# Designing a nanobody against a bacterial DUF3558 protein

The starting design was a 120-residue nanobody (VHH), modelled against a bacterial DUF3558 domain-containing protein. All structures and binding effects described here were computed, and none was measured.

Target sequence: MRYSHATAIALTMLIAVSAQAQQTDPHKLRDMLTGDSKGSAASNPQCKLFTPTEVATYVGVPVGPGENAAGGSGCSWHDSDYEASVTVTVVPPNYFPEPKLVKGFKRLPDVGSRGWVAPDDGWSAGALVQDVAIVVGISGKTATEPSAVRLLQEVIKRRAR

Starting nanobody: EVQLVESGGGLVQPGGSLRLSCTTSTSLNLINIMGWYRQAPGKQRELVASISLLFRTRYADSMKGRFTISRDNARNTVFLEMNNLTTEDTAVYYCNARRNLEGVPPADYWGQGTQVTVSS

This is the structural model for those sequences.
Amino acid sequence: MRYSHATAIALTMLIAVSAQAQQTDPHKLRDMLTGDSKGSAASNPQCKLFTPTEVATYVGVPVGPGENAAGGSGCSWHDSDYEASVTVTVVPPNYFPEPKLVKGFKRLPDVGSRGWVAPDDGWSAGALVQDVAIVVGISGKTATEPSAVRLLQEVIKRRAR
Amino acid sequence: EVQLVESGGGLVQPGGSLRLSCTTSTSLNLINIMGWYRQAPGKQRELVASISLLFRTRYADSMKGRFTISRDNARNTVFLEMNNLTTEDTAVYYCNARRNLEGVPPADYWGQGTQVTVSS
Repeated sequence: MRYSHATAIALTMLIAVSAQAQQTDPHKLRDMLTGDSKGSAASNPQCKLFTPTEVATYVGVPVGPGENAAGGSGCSWHDSDYEASVTVTVVPPNYFPEPKLVKGFKRLPDVGSRGWVAPDDGWSAGALVQDVAIVVGISGKTATEPSAVRLLQEVIKRRAR
Repeated sequence: EVQLVESGGGLVQPGGSLRLSCTTSTSLNLINIMGWYRQAPGKQRELVASISLLFRTRYADSMKGRFTISRDNARNTVFLEMNNLTTEDTAVYYCNARRNLEGVPPADYWGQGTQVTVSS
């Protein structure tokens, strides 16, 4: 499943297909992925997946409490200097990003459906799992490709509980 | 090459808000990281905020909670919403694009800048 032209979801990489169509409401997608949510982080399902102590193991430094990200579809944790961060985002499958043109993009053949890992201000990884798209990211000096893959796998595991 | 055009700067009172825009000449899907930087007179250019191809954001510590970066890929535009501005935010704000794709040499692109002045 690719994001089709209808996604106008600028999350899909490239193909020569023009973005002029804007068939998916671009303001809704932007708000889902970048804006702050008015809801409480305590009620955010992605923030409940991990404690700050667990998240710290992925970035090698202490992090604060989870904060709403991606309009409430995601959660982020960061250190006090905003130099290291972890993000976990869960969105409908039609918003699934596949950054195929990014240098260093790789398939993950046994991680969900259409699993991938790629550089992304650190490392990001994503997969389709049942009825959702899961995208995770790790930035900071200790971010590595394997750590992003481990995080993705752990999110998949914890959501299956 | 990628051209970047900033707009939305201007004069604002302390406590006020501004929204900066940066329009690119190429699809944002082909740009790994878009960023806003600023430079005050006599100071070095510093990161304000960045947003990745996958919408992951980073903010300089002094901007957290006051500034929001976002992107509209359909309009090839990145925004910086700035709230609760103080005189310390007075600077020229620059848009930056970093590209590192398969089969293309890595490159950085900069806009010409837009002045933000916070003054009563």

The nanobody met the target mainly through CDR2, the second of its three binding loops. Its Ser52 hydrogen-bonded to target Asp120, its Arg58 formed a salt bridge with target Asp121, and its Leu54 lay against a largely hydrophobic target patch including Pro97, Pro99 and Trp116. CDR3 ran along the target's Leu101–Lys103 loop, while framework residue Lys64 touched target Tyr82.

Each variant was built from the best design so far, the current lead, and compared with it. All substitutions were in the nanobody.

## 1. I33K/F55G/R56Q/V104E

I33K/F55G/R56Q/V104E was expected to enhance affinity and became the current lead. In CDR1, Lys33 kept isoleucine's contact with target Asp121 and added a salt bridge. In CDR2, Gly55 gave up phenylalanine's packing against target Leu33 and Thr34. Binder Gln56 lost arginine's hydrogen bonds to target Ser85 and the Asp120–Asp121 backbone, settling against target Gly137 and Ser139. In CDR3, Glu104 gained a backbone hydrogen bond with target Lys103 where valine had no lasting contact.

The pose shifted, and binder Leu53 gained a backbone hydrogen bond with target Asp120. A better fit around the acidic pair may have outweighed the losses, although no single substitution can be credited.

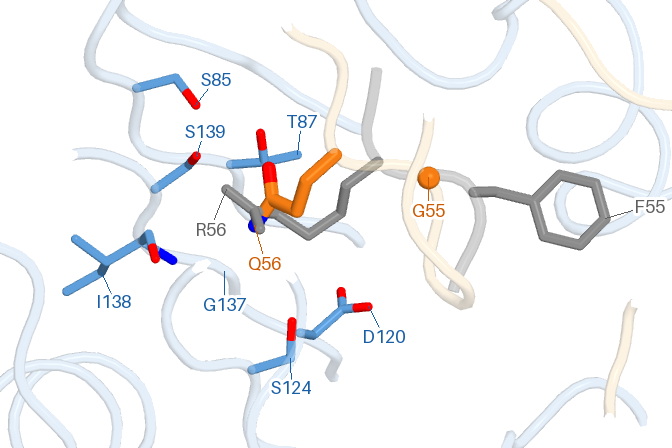
R56Q and F55G near target Ser85, Asp120, Gly137 and Ser139, with old side chains gray, new ones orange and target residues blue. Only one of the repeated predictions is pictured each time, with dashes for its possible hydrogen bonds; the discussion ignores those that don't recur across predictions.

## 2. S52A/Q56I/R58Q/L101E

The calculation strongly disfavored S52A/Q56I/R58Q/L101E. No reliable pose emerged, so only the old contacts offer clues. Binder Ala52 lacked the hydroxyl that had bonded to target Asp120, and binder Gln58 lacked the charge that had paired with target Asp121. Weakening both attachments was a plausible cause.

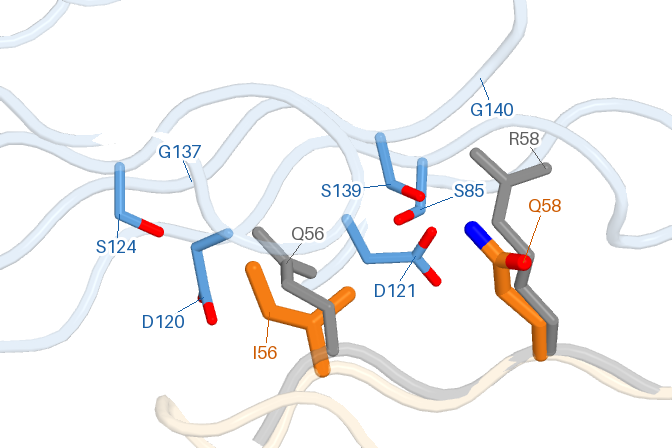
Q56I and R58Q laid onto the earlier design's pose, near target Ser85, Asp121 and Ser139.

## 3. K33R/N100D

K33R/N100D was expected to reduce affinity and was dropped. Binder Arg33 preserved the salt bridge to target Asp121. In CDR3, Asp100 gained a salt bridge to target Lys103 but lost asparagine's hydrogen bonding there, including a backbone-to-backbone link, and the pose shifted. Charge pairs on a surface compete with water, so the new one may have been poor compensation.

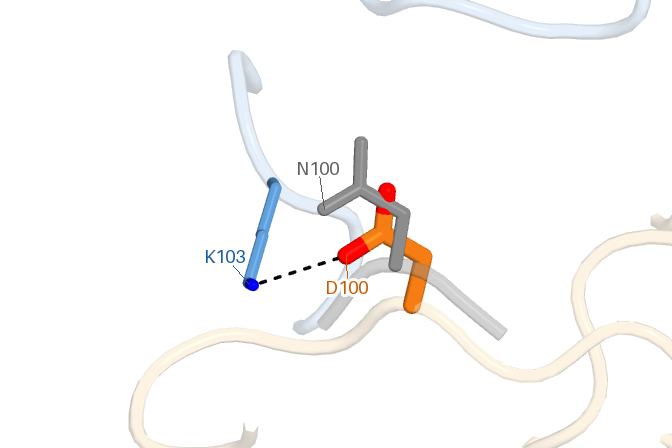
N100D beside target Lys103.

## 4. L54M/T57I

L54M/T57I was favored by the calculation, and both CDR2 substitutions were carried forward. Binder Met54 retained leucine's contacts with target Pro97, Trp116 and Asp120 and also reached target Pro99 and Ser124. Binder position 57 made no lasting contact before or after. The longer, flexible methionine probably filled the hydrophobic patch better, though an indirect contribution from T57I remained possible.

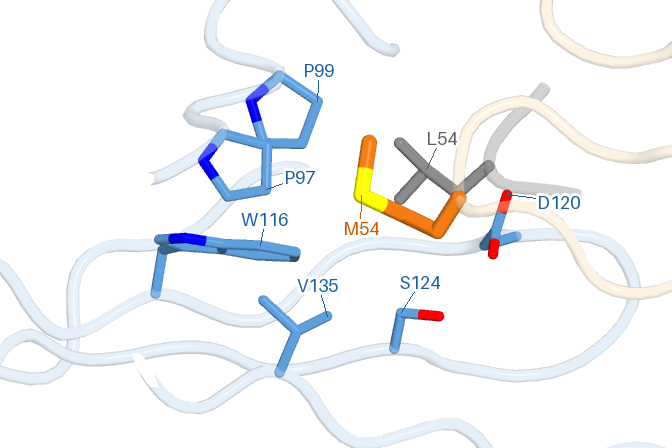
L54M among target Pro97, Pro99, Trp116 and Ser124.

## 5. N100D/L101R

N100D/L101R was disfavored, leaving the current lead unchanged. Binder Asp100 again exchanged backbone pairing with target Lys103 for a salt bridge. The binder's Leu101 had rested against the target's own Leu101, which arginine only grazed. Either the lost hydrogen bond or the poorer hydrophobic contact could explain the result.

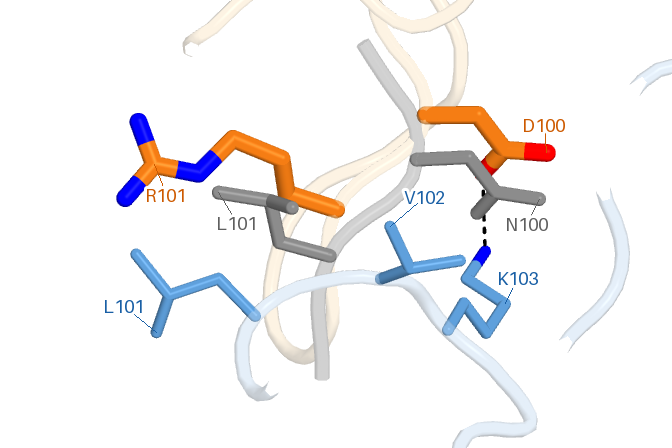
N100D and L101R beside target Leu101, Val102 and Lys103.

## 6. S50N/G55L/R58Y/N100E

S50N/G55L/R58Y/N100E was expected to reduce affinity sharply. Binder Tyr58 lost the salt bridge to target Asp121 and only brushed target Tyr82, while binder Glu100 lost asparagine's hold on target Lys103. Binder positions 50 and 55 made little contact in either form. The shifted pose brought new hydrophobic contacts for binder Leu53 and Met54, but these apparently could not offset the losses around the target's aspartates and Lys103.

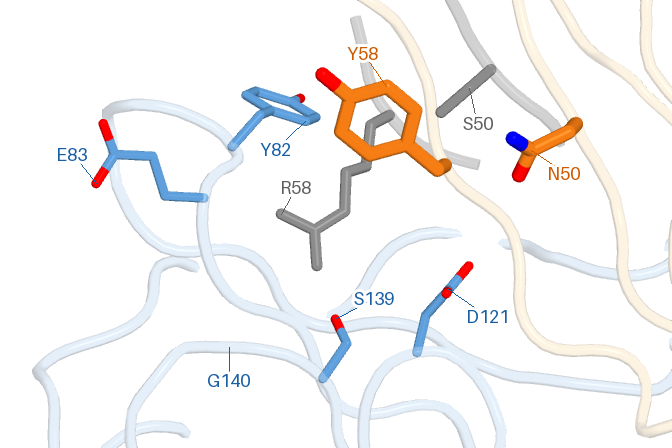
R58Y and S50N near target Tyr82, Glu83 and Asp121.

## 7. S50A/N100Q

The calculation disfavored S50A/N100Q. Binder Ala50 lost only a marginal contact with target Asp121, and binder Gln100 kept both backbone pairing and packing with target Lys103. Elsewhere, binder Asn29 gained a hydrogen bond to target Arg30, while binder Asp72 approached the similarly charged target Asp31. Repulsion may have contributed, but the contacts did not clearly explain the outcome.

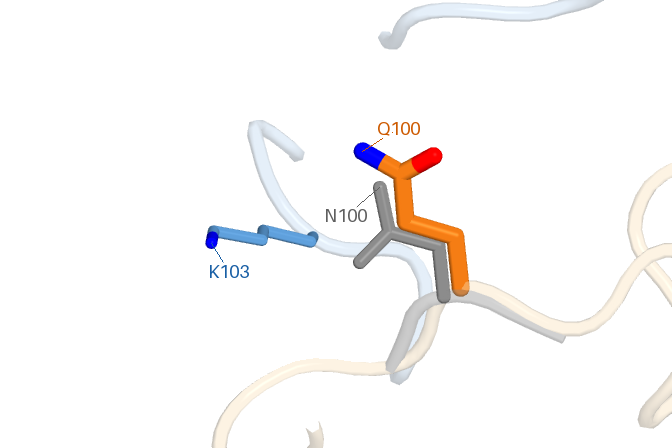
N100Q beside target Lys103.

## 8. G55V/N100E

G55V/N100E was expected to reduce affinity. Binder Val55 made firmer contact with target Leu33 than glycine had. Binder Glu100 retained the backbone hydrogen bond with target Lys103 but no longer lay against that residue. This loss may have mattered, or the branched valine may have restricted a CDR2 conformation that glycine allowed.

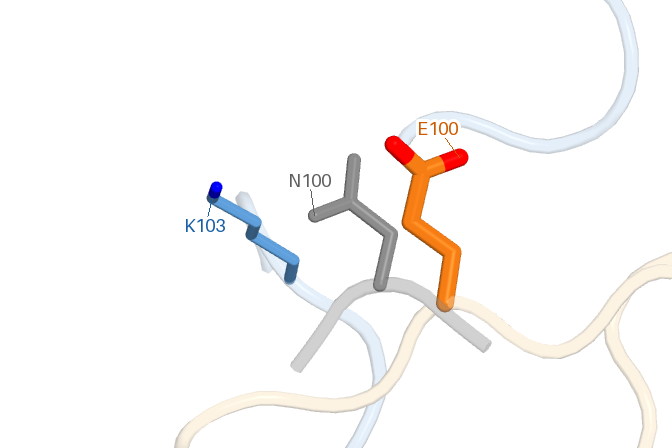
N100E beside target Lys103.

## 9. S52H/M54K/L101Y

S52H/M54K/L101Y was strongly disfavored, and the variant could not be placed reliably on the target. Histidine replaced the small serine that had bonded to target Asp120, lysine brought charge to the position facing target Pro99 and Trp116, and tyrosine enlarged the side chain facing target Leu101. Crowding and the cost of burying a charge were both plausible causes.

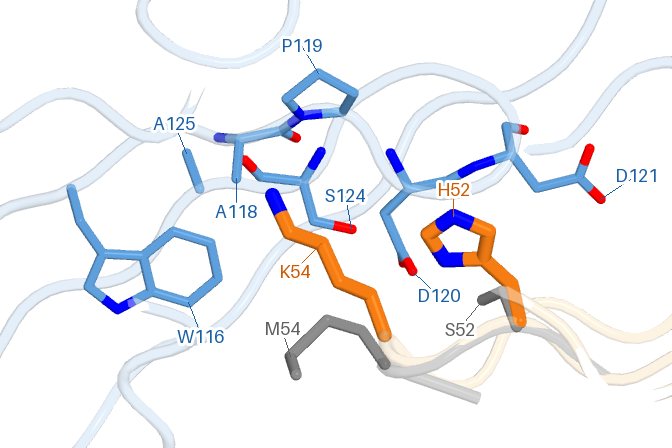
M54K and S52H laid onto the earlier design's pose, near target Trp116, Asp120 and Asp121.

## 10. S52H/E102M

For S52H/E102M, the calculation predicted a large reduction in affinity and gave no dependable pose. Binder Glu102 had bonded to target Leu101 through its backbone, which methionine could in principle also do. Suspicion therefore fell more on binder His52, whose ring may not have fitted beside target Asp120.

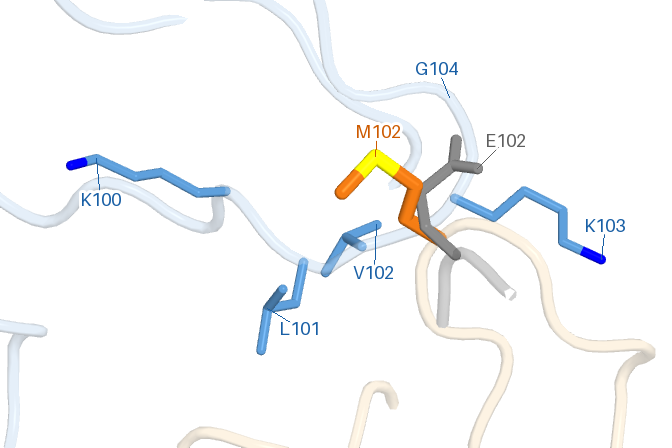
E102M laid onto the earlier design's pose, beside target Leu101, Val102 and Lys103.

## 11. L30F/I51V/S52T/L101Y

L30F/I51V/S52T/L101Y was heavily disfavored, and its binding geometry remained uncertain. Binder Leu30 and Ile51 had been peripheral, whereas binder Ser52 and Leu101 had engaged target Asp120 and Leu101, respectively. Threonine retains a hydroxyl, but its extra methyl group may have crowded the site. The two new aromatic rings could also have interfered.

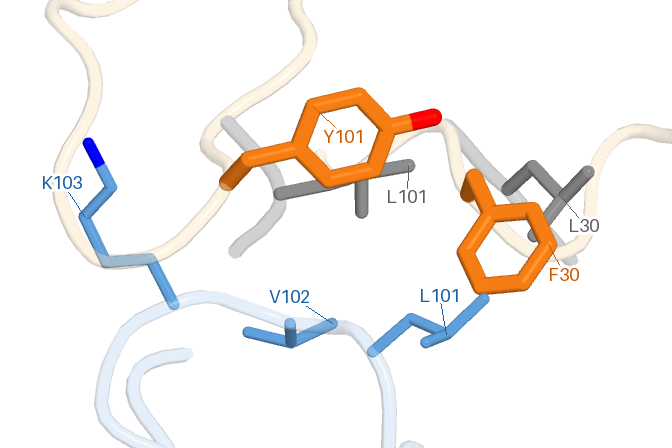
L101Y and L30F laid onto the earlier design's pose, near target Leu101, Val102 and Lys103.

## 12. S27W/S52T/N100R

S27W/S52T/N100R was expected to reduce affinity greatly, and no trustworthy complex was obtained. Ser27 in CDR1 had made no lasting contact. The other substitutions altered the serine bonded to target Asp120 and put positive charge at the position facing target Lys103, either of which could have unsettled the interface.

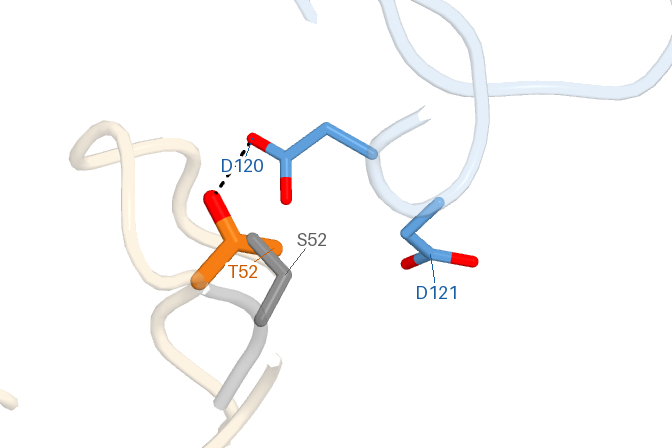
S52T beside target Asp120 and Asp121.

## 13. N29F/M54F/A107R

The calculation favored N29F/M54F/A107R, which became the current lead. In CDR1, Phe29 lay against target Phe96 and Pro97, where asparagine had made no lasting contact. Binder Phe54 gave up methionine's contact with target Pro97, kept the others and added target Phe96 and Val135. Binder position 107 remained without a stable partner.

The pose shifted, and framework Lys64 gained a salt bridge to target Asp81. The two rings probably covered the hydrophobic patch more fully, although their separate contributions were not isolated.

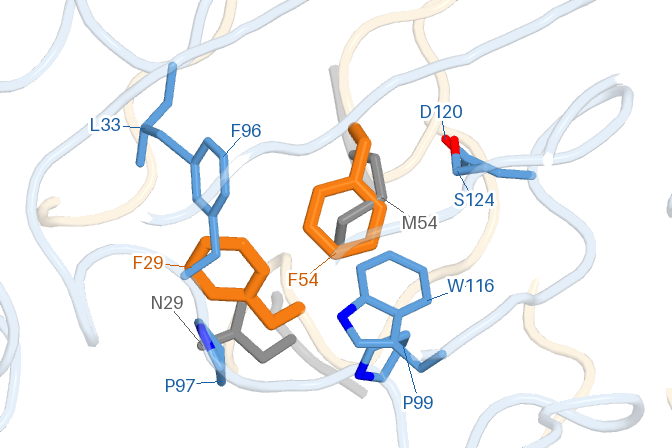
M54F and N29F among target Phe96, Pro97, Pro99 and Trp116.

## 14. S52Y/L101V

S52Y/L101V was strongly disfavored and yielded no reliable pose. Tyrosine was probably too bulky for serine's place beside target Asp120, while valine shortened the side chain that had reached target Leu101 and Val102. As with the earlier replacements of binder Ser52, an accompanying change prevented firm attribution.

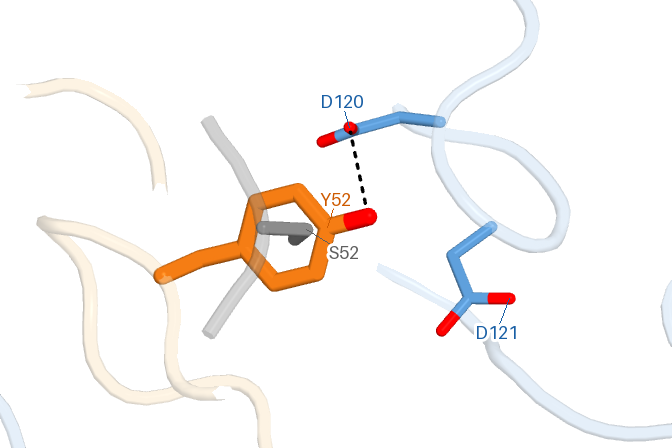
S52Y beside target Asp120 and Asp121.

## 15. R58L/E102K

R58L/E102K was expected to reduce affinity substantially. Binder Arg58 had formed a salt bridge with target Asp121 and a hydrogen bond to the backbone of target Glu83; in a shifted pose, leucine merely rested against that glutamate. Binder Lys102 kept the backbone pairing with target Leu101 and added contacts from target Lys100 through Lys103. The richer CDR3 interface apparently could not make up for losing the arginine.

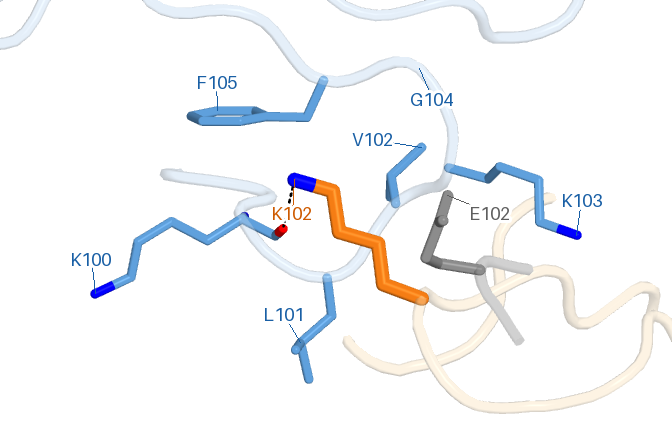
E102K beside target residues Lys100 through Phe105.

## 16. L30Y/R58D/L101A

The calculation heavily disfavored L30Y/R58D/L101A and did not settle on a pose. Binder Asp58 reversed the charge facing target Asp121, likely turning attraction into repulsion. Binder Ala101 removed most of the side chain that had met target Leu101 and Val102, while L30Y altered a marginal contact.

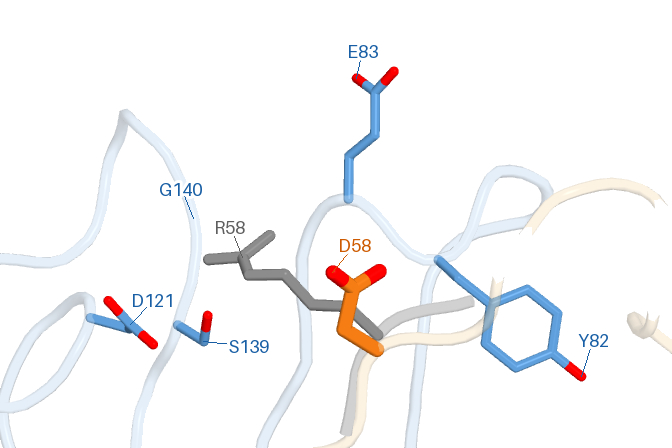
R58D near target Tyr82, Glu83 and Asp121.

## 17. F29L/N32S/Q56Y

With F29L/N32S/Q56Y, predicted affinity fell steeply, and the variant had no dependable placement. Binder Leu29 lacked the ring that had met target Phe96 and Pro97, whereas binder Asn32 had only grazed the target. Binder Gln56 had been hydrogen-bonded to target Ser85 and close against target Gly137 and Ser139, a strand surface that may not have accommodated a rigid tyrosine.

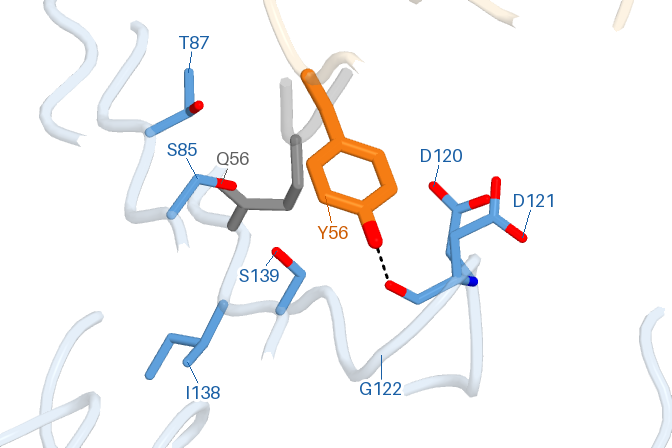
Q56Y near target Ser85, Thr87 and Ser139.

## 18. F29V/F54S/R58G/Y59E

F29V/F54S/R58G/Y59E was strongly disfavored, with no credible pose. It removed both rings from the hydrophobic patch and the arginine paired with target Asp121. It also replaced binder Tyr59, which had leaned against target Tyr82, with an acid. Losing so much of the interface together probably explained the result.

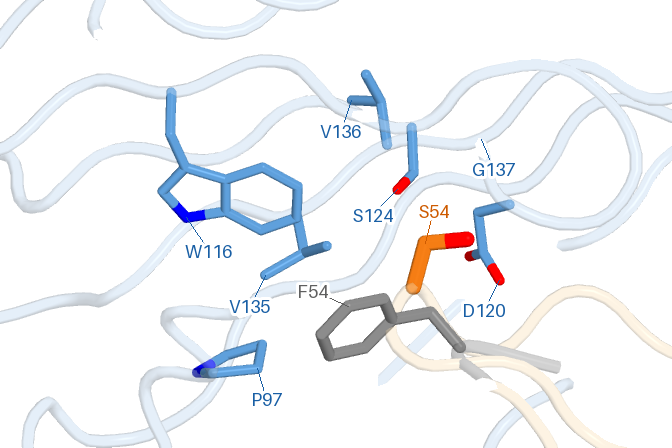
F54S among target Pro97, Trp116, Asp120 and Val135.

## What the predictions favor against this target

The best design was variant 13, which was expected to bind far better than the start and had a confidently predicted interface. It carried N29F/I33K/L54F/F55G/R56Q/T57I/V104E/A107R.

Final nanobody: EVQLVESGGGLVQPGGSLRLSCTTSTSLFLINKMGWYRQAPGKQRELVASISLFGQIRYADSMKGRFTISRDNARNTVFLEMNNLTTEDTAVYYCNARRNLEGEPPRDYWGQGTQVTVSS

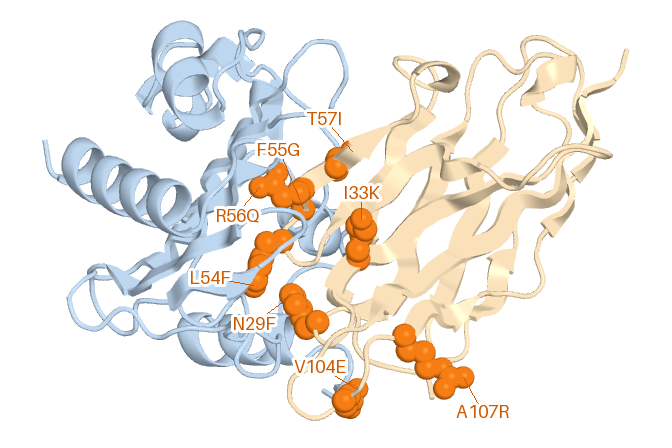
The whole final complex, with the target pale blue, the binder pale orange and side chains that differ from the start as orange spheres.

At the target's Asp120–Asp121 loop, the predictions favored positive binder side chains, Lys33 and Arg58, together with the small hydroxyl-bearing Ser52. Over the target patch formed by Phe96, Pro97, Pro99 and Trp116, they favored large hydrophobic residues, with phenylalanine at binder positions 29 and 54 in the best design. The binder's flexible Gly55 and polar Gln56 completed the preferred CDR2.

Along the target's Leu101–Lys103 loop, the favored arrangement used backbone hydrogen bonds from binder Asn100 and Glu102, with the hydrophobic binder Leu101 between them. Binder Ile57 and Arg107 had no demonstrated role at the interface.

Because substitutions always came in groups, these preferences are inferences. The predictions argued most strongly against replacing binder Ser52 or Arg58, and consistently against replacing binder Asn100 or Leu101, even when a new salt bridge formed. They also suggested avoiding polar or charged side chains at binder position 54 and branched hydrophobic or aromatic ones at 56.